User: Which surface of the target does this nanobody cover? The target is maleylacetoacetate isomerase from Alphaproteobacteria.

Target sequence: MTLYSYYRSSTSFRVRIALNLKGLDYRIVPVNLATAEHRREEFLQINPFGGLPVLEIDGQRFPQSLAILEMLEERYPTPPLWPQDPDSRAQARALAYSIATDIHGMNNLRTLNYLRSDWAATPEKISAWIAHWVAVTFEPLEAQLQALCVDQPLPFGDVGLFEAILVPQVYSARRFKVDLDPYPNIQRIEAVCMGIDAIRRAAPETQIDAPRE

Starting nanobody: QVQLQESGGGLVQPGSSLRLSCAASGFDFSFYAMHWVRQAPGKGPEWVSSIIFNPELTNYATSVKGRFSISRDNPSKTLYLQMNSLRPEDSAVYYCARYGGRGSYNSISGFAYRGQGTQVTVSS

The two are predicted to dock like this:
């Protein structure tokens, strides 16, 4: 199993978490987003959409982190990473997909670069843009998580794919210096998850392509 | 090797207070969220409280909220649970835990890093 990954890419981080929680072995092939390796011909032959991550299994290549996560759940159902109750599973997916589509869809590298280059957005405007889209989702998410964590440390009991999507988004928000003080339950869930060896091994700073220091 | 050792349990009357302690070693204590879980005989495990590196970010089960207070001292690598207004239903073995995650539902096995536990018995 081969994962095309960039260490601080939040979508690559999602798939590393899921692979580690499933206990699956994989090899990292670094693709440097900072030097635009994802736009070069060599990578476009791997994924013509130019995106990370890409998971390769038995010579087949699967782009799109959400699709990869669902495929891993289908192929490797044990341990289950979605709740087994259908209503809880639908709720977990709804919250996770709100993060992945409504925050990351607005705050991904392609969007930010377009704002910078074509709309001449200042660094201050970029920071305001990032914080805005985080807040639009994190504010209602925080309230939902407070209710779900009344008598348990994690919203769906055990660690799963909701956390595999949430934790990388919180990492991204911290990297862009978004104020997370309004989101105490999100911060607590992140901290609980970062104590899990599978998630720590997936963290950007532990990856082979992470900068030293 | 991760090691956690609970102490401070005992037999007390209803309405009493106890303070549990947990000595941690073998890991970078200050970076981990820490938990108290409890298990009464013949019952499933029950999460009690959590604290992260920021001591203001705490969370409590409804059965203990307002009566129990979790705290930590990172320099001494020690976790605490102050238990006030104890009730007979608080009787259990109390475990200091670091959540390991491993496909278990809300169970004590999901807290693979825990000590031997300390017995709290609340009885007249």
């Amino acid at each position: 199993m081969t994962l095309y990954s960039y260490y601080r890419s939040s979508t690559s981080f999602r798939v590393r978490i899921a692979l580690n929680l499933k206990g699956l072995d994989y090899r990292i092939v670094p693709v440097n987003l900072a030097t635009a390796e994802h736009r070069r011909e060599e990578f476009l032959q791997i994924n013509p959409f130019g995106g990370l991550p890409v998971l390769e299994i038995d010579g087949q290549r699967f782009p799109q982190s959400l699709a990869i996560l669902e495929m891993l759940e289908e192929r490797y159902p044990t341990p289950p990473l979605w709740p087994q109750d259908p209503d809880s599973r639908a709720q977990a997916r709804a919250l996770a997909y709100s993060i992945a589509t409504d925050i990351h869809g607005m705050n991904n590298l392609r969007t930010l670069n377009y704002l910078r280059s074509d709309w001449a957005a200042t660094p201050e405007k970029i920071s305001a843009w990032i914080a805005h889209w985080v807040a639009v989702t994190f504010e209602p998410l925080e309230a939902q998580l407070q209710a779900l964590c009344v008598d348990q440390p994690l919203p769906f009991g055990d660690v799963g794919l909701f956390e595999a999507i949430l934790v990388p988004q919180v990492y991204s928000a911290r990297r862009f210096k978004v104020d997370l003080d309004p989101y105490p339950n999100i911060q607590r869930i992140e901290a609980v998850c970062m104590g899990i060896d599978a998630i720590r091994r997936a963290a950007p700073e532990t990856q082979i392509d992470a900068p030293r220091e | 090797q991760v090691q956690l050792q609970e102490s401070g349990g005992g037999l007390v009357q209803p309405g009493s207070s106890l303070r549990l302690s947990c000595a941690a070693s073998g890991f970078d204590f200050s970076f981990y969220a820490m938990h108290w879980v409890r298990q009464a005989p013949g019952k499933g495990p029950e999460w009690v409280s959590s604290i992260i590196f920021n001591p203001e970010l705490t969370n409590y089960a409804t059965s203990v909220k307002g009566r129990f207070s979790i705290s930590r001292d990172n320099p001494s690598k020690t976790l605490y649970l102050q238990m006030n207004s104890l009730r007979p239903e608080d009787s259990a073995v109390y475990y200091c835990a670091r959540y390991g995650g491993r496909g278990s539902y809300n169970s004590i096995s999901g807290f693979a890093y825990r000590g031997q536990g300390t017995q709290v018995t609340v009885s007249s």

Advisor: It covers a helical face and the neighbouring loops. The target offers nonpolar Ala191 and Val192, flanked by Arg188, Asp197 and Arg200, beside a loop carrying Asp151 and Asp158. Numbering is sequential along each chain and follows no antibody scheme. Every structure and effect on binding here is a model's prediction, not a measurement.

User: What does Pro55Ser do in the nanobody?

Advisor: Pro55 lies in CDR2 and makes no lasting contact with the target. The edit is expected to enhance affinity, so this candidate becomes the working design. Serine finds no partner either, but binder Leu57 now meets target Arg188, and binder Thr62 meets target Val150. Removing proline's backbone constraint may let the loop settle better.

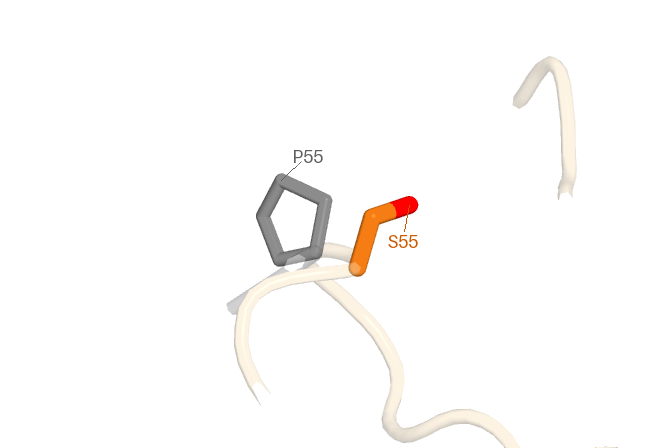
Pro55Ser, with the old side chain gray and the new one orange; target residues, blue in close-ups, are too distant to appear here. Dashes in these pictures mark polar contacts in a single prediction; the discussion ignores those that don't recur across predictions.

User: What about Phe31Asp with Ile52Leu?

Advisor: Phe31 in CDR1 rests against target Arg200, and Ile52 in CDR2 against target Arg188 and Ala191. This candidate is predicted to bind far more weakly and is set aside. No reliable bound arrangement emerges, and the pair alone cannot show which edit is responsible.

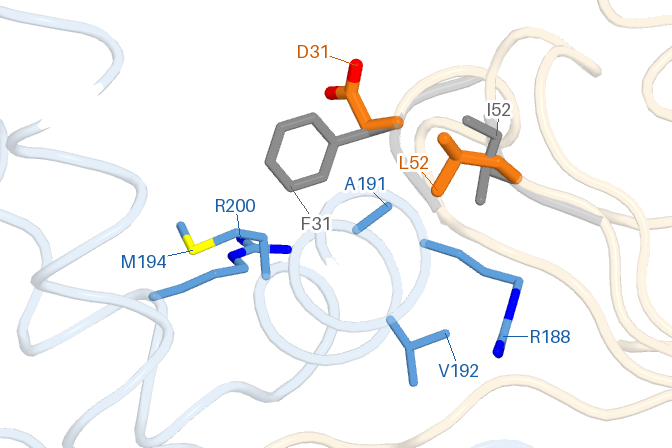
Phe31Asp and Ile52Leu, with target residues including Arg188, Ala191 and Arg200.

User: And Ile52Leu alone?

Advisor: This changes only the side chain against target Arg188 and Ala191. It is predicted to be very harmful, so isoleucine stays. The binder cannot be placed with confidence. Leucine is the same size but branches farther from the backbone, which suggests that shape matters here.

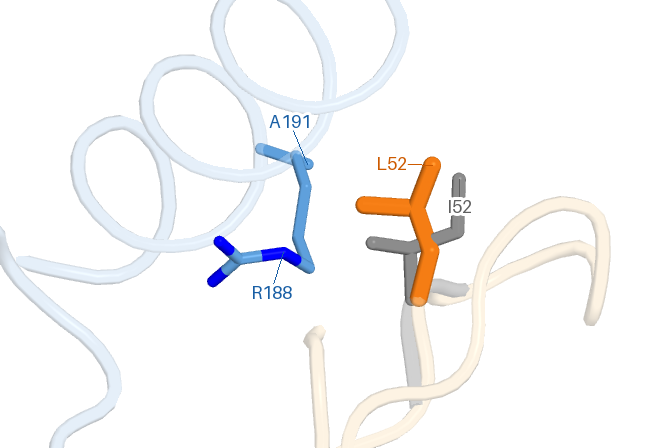
Ile52Leu beside target Arg188 and Ala191.

User: How does Phe31Asp fare with Arg102Gly?

Advisor: Phe31 touches target Arg200, while Arg102 in CDR3 leans on target Pro79. The candidate is predicted to bind more tightly, and both edits join Pro55Ser in the working design. Asp31 forms a salt bridge with target Arg200, which binder Tyr32 also lies against, and the Gly102 backbone hydrogen-bonds to target Asp158. Charge pairing and a more pliable CDR3 may both contribute, though their shares cannot be separated.

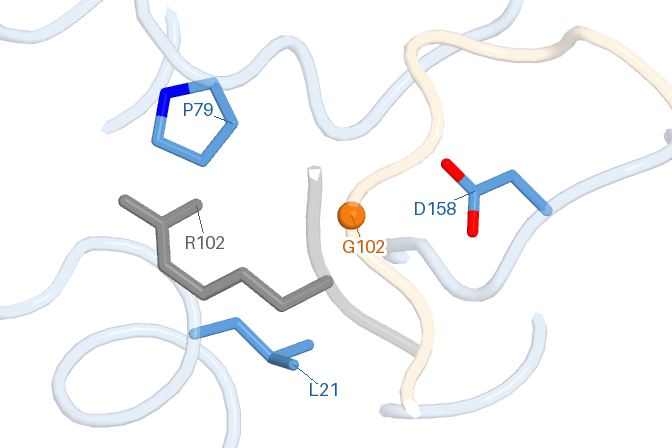
Arg102Gly with target Leu21, Pro79 and Asp158.

User: What happens with Ile52Leu and Glu56Asp?

Advisor: Ile52 sits against target Arg188 and Ala191, whereas Glu56, also in CDR2, has no consistent partner. The pair is expected to reduce affinity sharply and is not kept. Its contacts are uncertain. Leucine could account for the loss, so little can be said about shortening the acidic side chain.

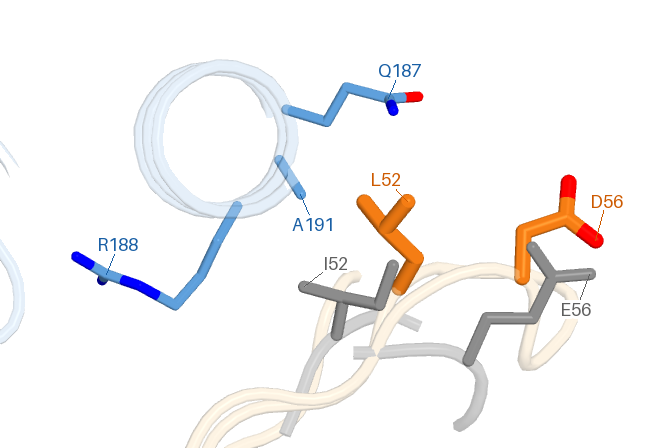
Ile52Leu and Glu56Asp with target Gln187, Arg188 and Ala191.

User: What about Tyr99Arg with Gly102Lys?

Advisor: Both are in CDR3. Tyr99 nestles against target Leu154, Val192 and Ile196, and hydrogen-bonds to target Asp158 and the Val159 backbone. Gly102 bonds to that same aspartate through its backbone. Much weaker binding is predicted, so the working design stands. The model finds no convincing placement. Positive charges might seem suited to an aspartate, but they probably cannot replace a ring that supplies both nonpolar packing and hydrogen bonds. Lysine may also restrict the loop.

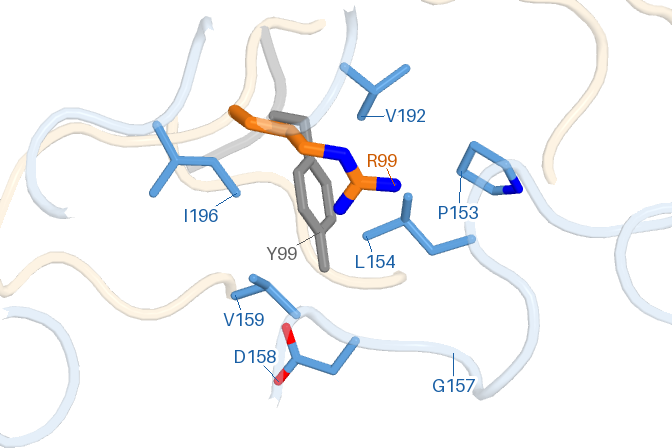
Tyr99Arg among target residues including Leu154, Asp158, Val159, Val192 and Ile196.

User: What does Asp31Asn do?

Advisor: Asp31 makes the salt bridge to target Arg200. The edit is predicted to be harmful, and aspartate is retained. Asparagine only grazes the arginine, and binder Phe53 loses its contact with target Ala191. Since aspartate and asparagine are nearly the same size, the negative charge is the likely advantage.

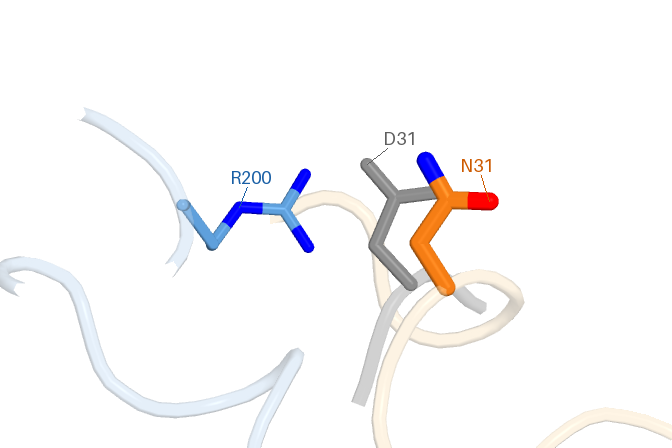
Asp31Asn beside target Arg200.

User: And Ile52Leu together with Leu57Val?

Advisor: These CDR2 residues share target Arg188, with Ile52 also reaching target Ala191 and Leu57 covering target Pro184 and Gln187. The candidate is predicted to bind far more weakly and is dropped. Its position on the target is unresolved, but reshaping both side chains plausibly spoils their fit along the helix.

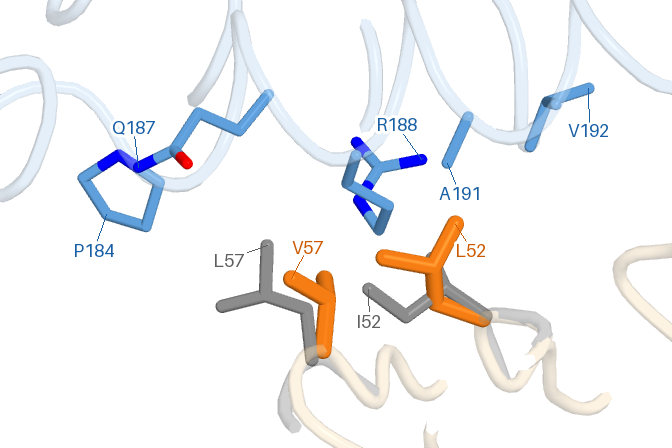
Ile52Leu and Leu57Val with target Pro184, Gln187, Arg188, Ala191 and Val192.

User: What about Leu57Val by itself?

Advisor: Leu57 spans target Pro184, Gln187 and Arg188. Shortening it is expected to reduce affinity greatly, so leucine remains. There is no dependable structure to inspect, though valine, one carbon smaller, may lack the reach to cover this patch.

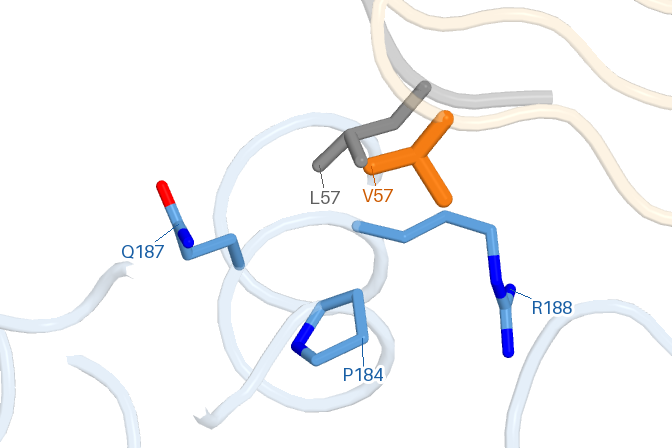
Leu57Val beside target Pro184, Gln187 and Arg188.

User: How does Ile52Leu alone fare now that Asp31 and Gly102 are present?

Advisor: Ile52 still lies against target Arg188 and Ala191. The edit is again predicted to be very harmful and is left out. The binding mode is once more uncertain, suggesting that the changes in the other loops do not relax the shape requirement here.

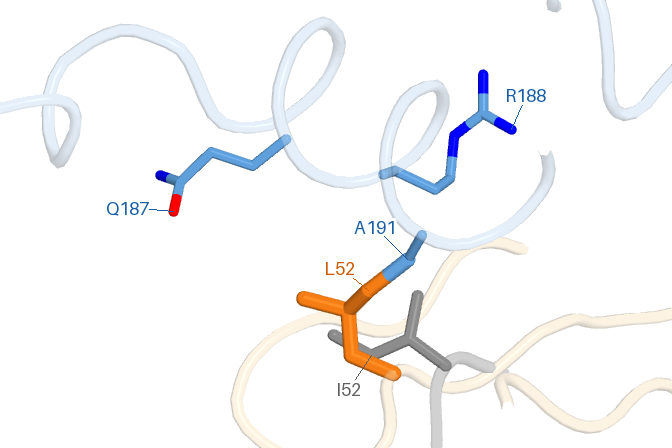
Ile52Leu with target Gln187, Arg188 and Ala191.

User: What if Ile52Leu comes with Asn106Gly?

Advisor: Ile52 has the same helix contacts, and Asn106 in CDR3 just brushes target Gly157. Far weaker binding is predicted, and neither edit is adopted. No clear complex forms in the model. Any flexibility that glycine adds apparently fails to offset the leucine.

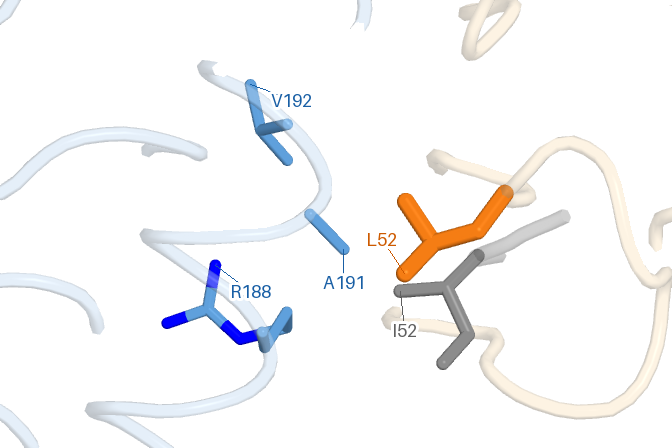
Ile52Leu with target Arg188, Ala191 and Val192.

User: And Leu57Val with Asn106Gly?

Advisor: Leu57 covers target Pro184, Gln187 and Arg188, while Asn106 skims target Gly157. This pair is expected to reduce affinity, leaving the working design unchanged. Val57 keeps target Pro184 and Arg188 but loses Gln187, consistent with its shorter reach, and Gly106 still hardly meets the target. The setback is milder than with valine alone, which the contacts do not explain.

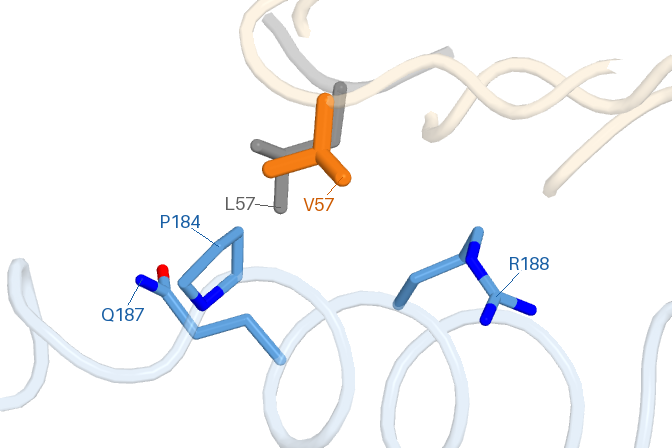
Leu57Val with target Pro184, Gln187 and Arg188.

User: What do Asn59Glu and Gly101Leu do together?

Advisor: Asn59 in CDR2 hydrogen-bonds to the backbone of target Cys149 and touches target Arg188. Gly101 in CDR3 lightly contacts target Asp158 and Val159. The combination is predicted to be very harmful and is discarded. Without a trustworthy placement, either edit could be responsible. Glutamate's side chain cannot donate a hydrogen bond as asparagine's does, and leucine may crowd a space that suits glycine.

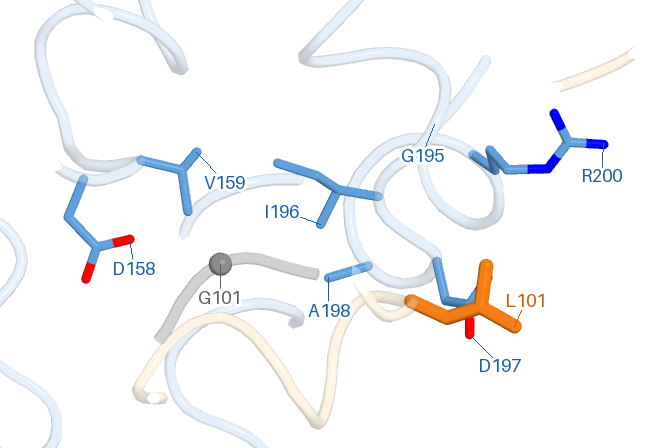
Gly101Leu with target residues including Asp158, Val159, Ile196 and Asp197.

User: What about Ile108Leu?

Advisor: Ile108 is in CDR3 and has no persistent contact with the target. The edit is predicted to be harmless but brings no clear gain, so the working design keeps isoleucine. Leucine does not engage the target either, which probably explains why this exchange is tolerated here and not at binder position 52.

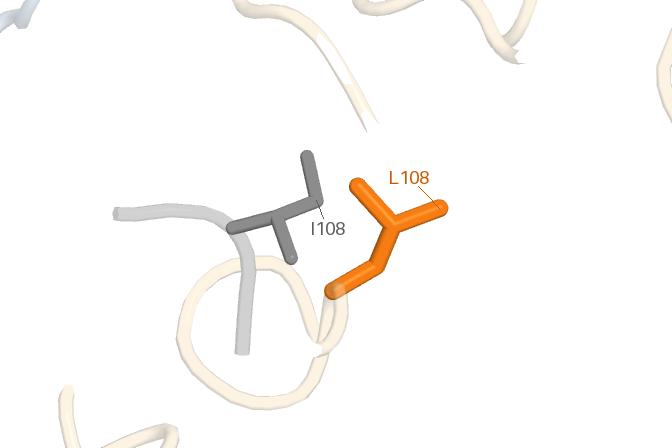
Ile108Leu, with no target residue near enough to be drawn.

User: And Ile52Leu with Ser107Arg?

Advisor: Ile52 presses against target Arg188 and Ala191, and Ser107 in CDR3 makes glancing contact with target Gln152 and Gly157. This candidate is predicted to bind much more weakly and is not carried forward. Its contacts cannot be assigned reliably. Leucine is again a sufficient explanation, leaving the arginine's own effect unknown.

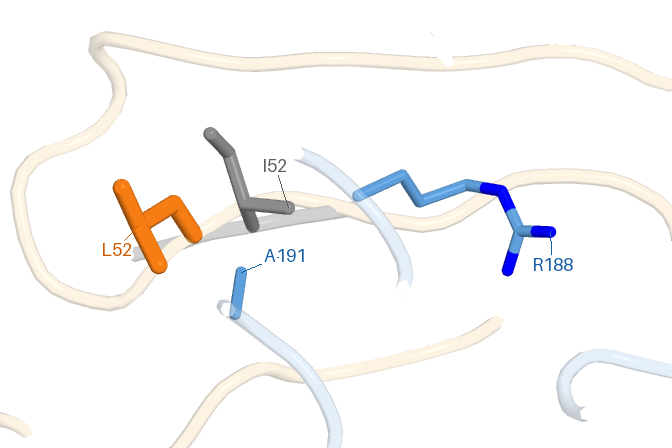
Ile52Leu next to target Arg188 and Ala191.

User: Which design comes out best overall?

Advisor: It is the working design carrying Pro55Ser, Phe31Asp and Arg102Gly. It is predicted to bind far more tightly than the starting nanobody, with moderate confidence in the modelled interface.

Final sequence: QVQLQESGGGLVQPGSSLRLSCAASGFDFSDYAMHWVRQAPGKGPEWVSSIIFNSELTNYATSVKGRFSISRDNPSKTLYLQMNSLRPEDSAVYYCARYGGGGSYNSISGFAYRGQGTQVTVSS

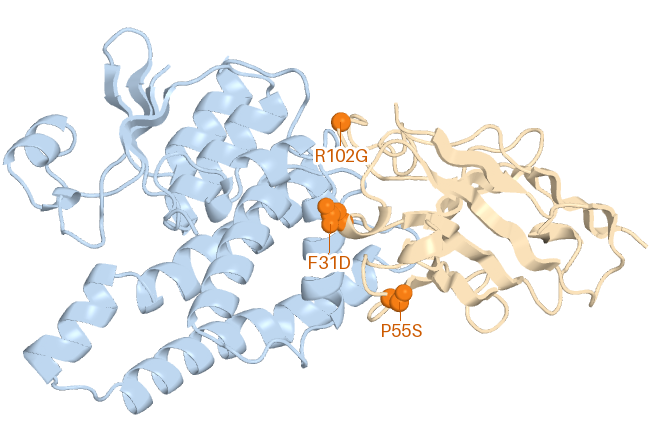
The whole final complex, with the target pale blue, the binder pale orange and the side chains that differ from the start as orange spheres.

User: What does this target want from a binder?

Advisor: The predictions favor closely fitted nonpolar side chains along the helix, with complementary charges at its end. Binder Ile52 and Leu57 fit around target Arg188, Phe53 covers target Ala191, and Ala33 and His35 meet target Val192. An acidic side chain at binder position 31 pairs with target Arg200, while binder Arg98 pairs with target Asp197.

On the target's loops, they favor aromatic rings and hydrogen bonds. Binder Tyr99 links the nonpolar patch to target Asp158, which also bonds to the binder backbone from Gly102 through Tyr105. That second tyrosine lies against target Leu81, Trp82, Pro83 and Phe156. Binder Trp47 and Phe111 meet target Pro153, and binder Asn59 and Thr62 hydrogen-bond to target Cys149 and Asp151, respectively. Away from direct contact, serine is preferred to proline at binder position 55.

The predictions argue against leucine at binder position 52, valine at 57 and neutral asparagine at 31. They also disfavor Tyr99Arg with Gly102Lys and Asn59Glu with Gly101Leu, though those edits are judged only as pairs.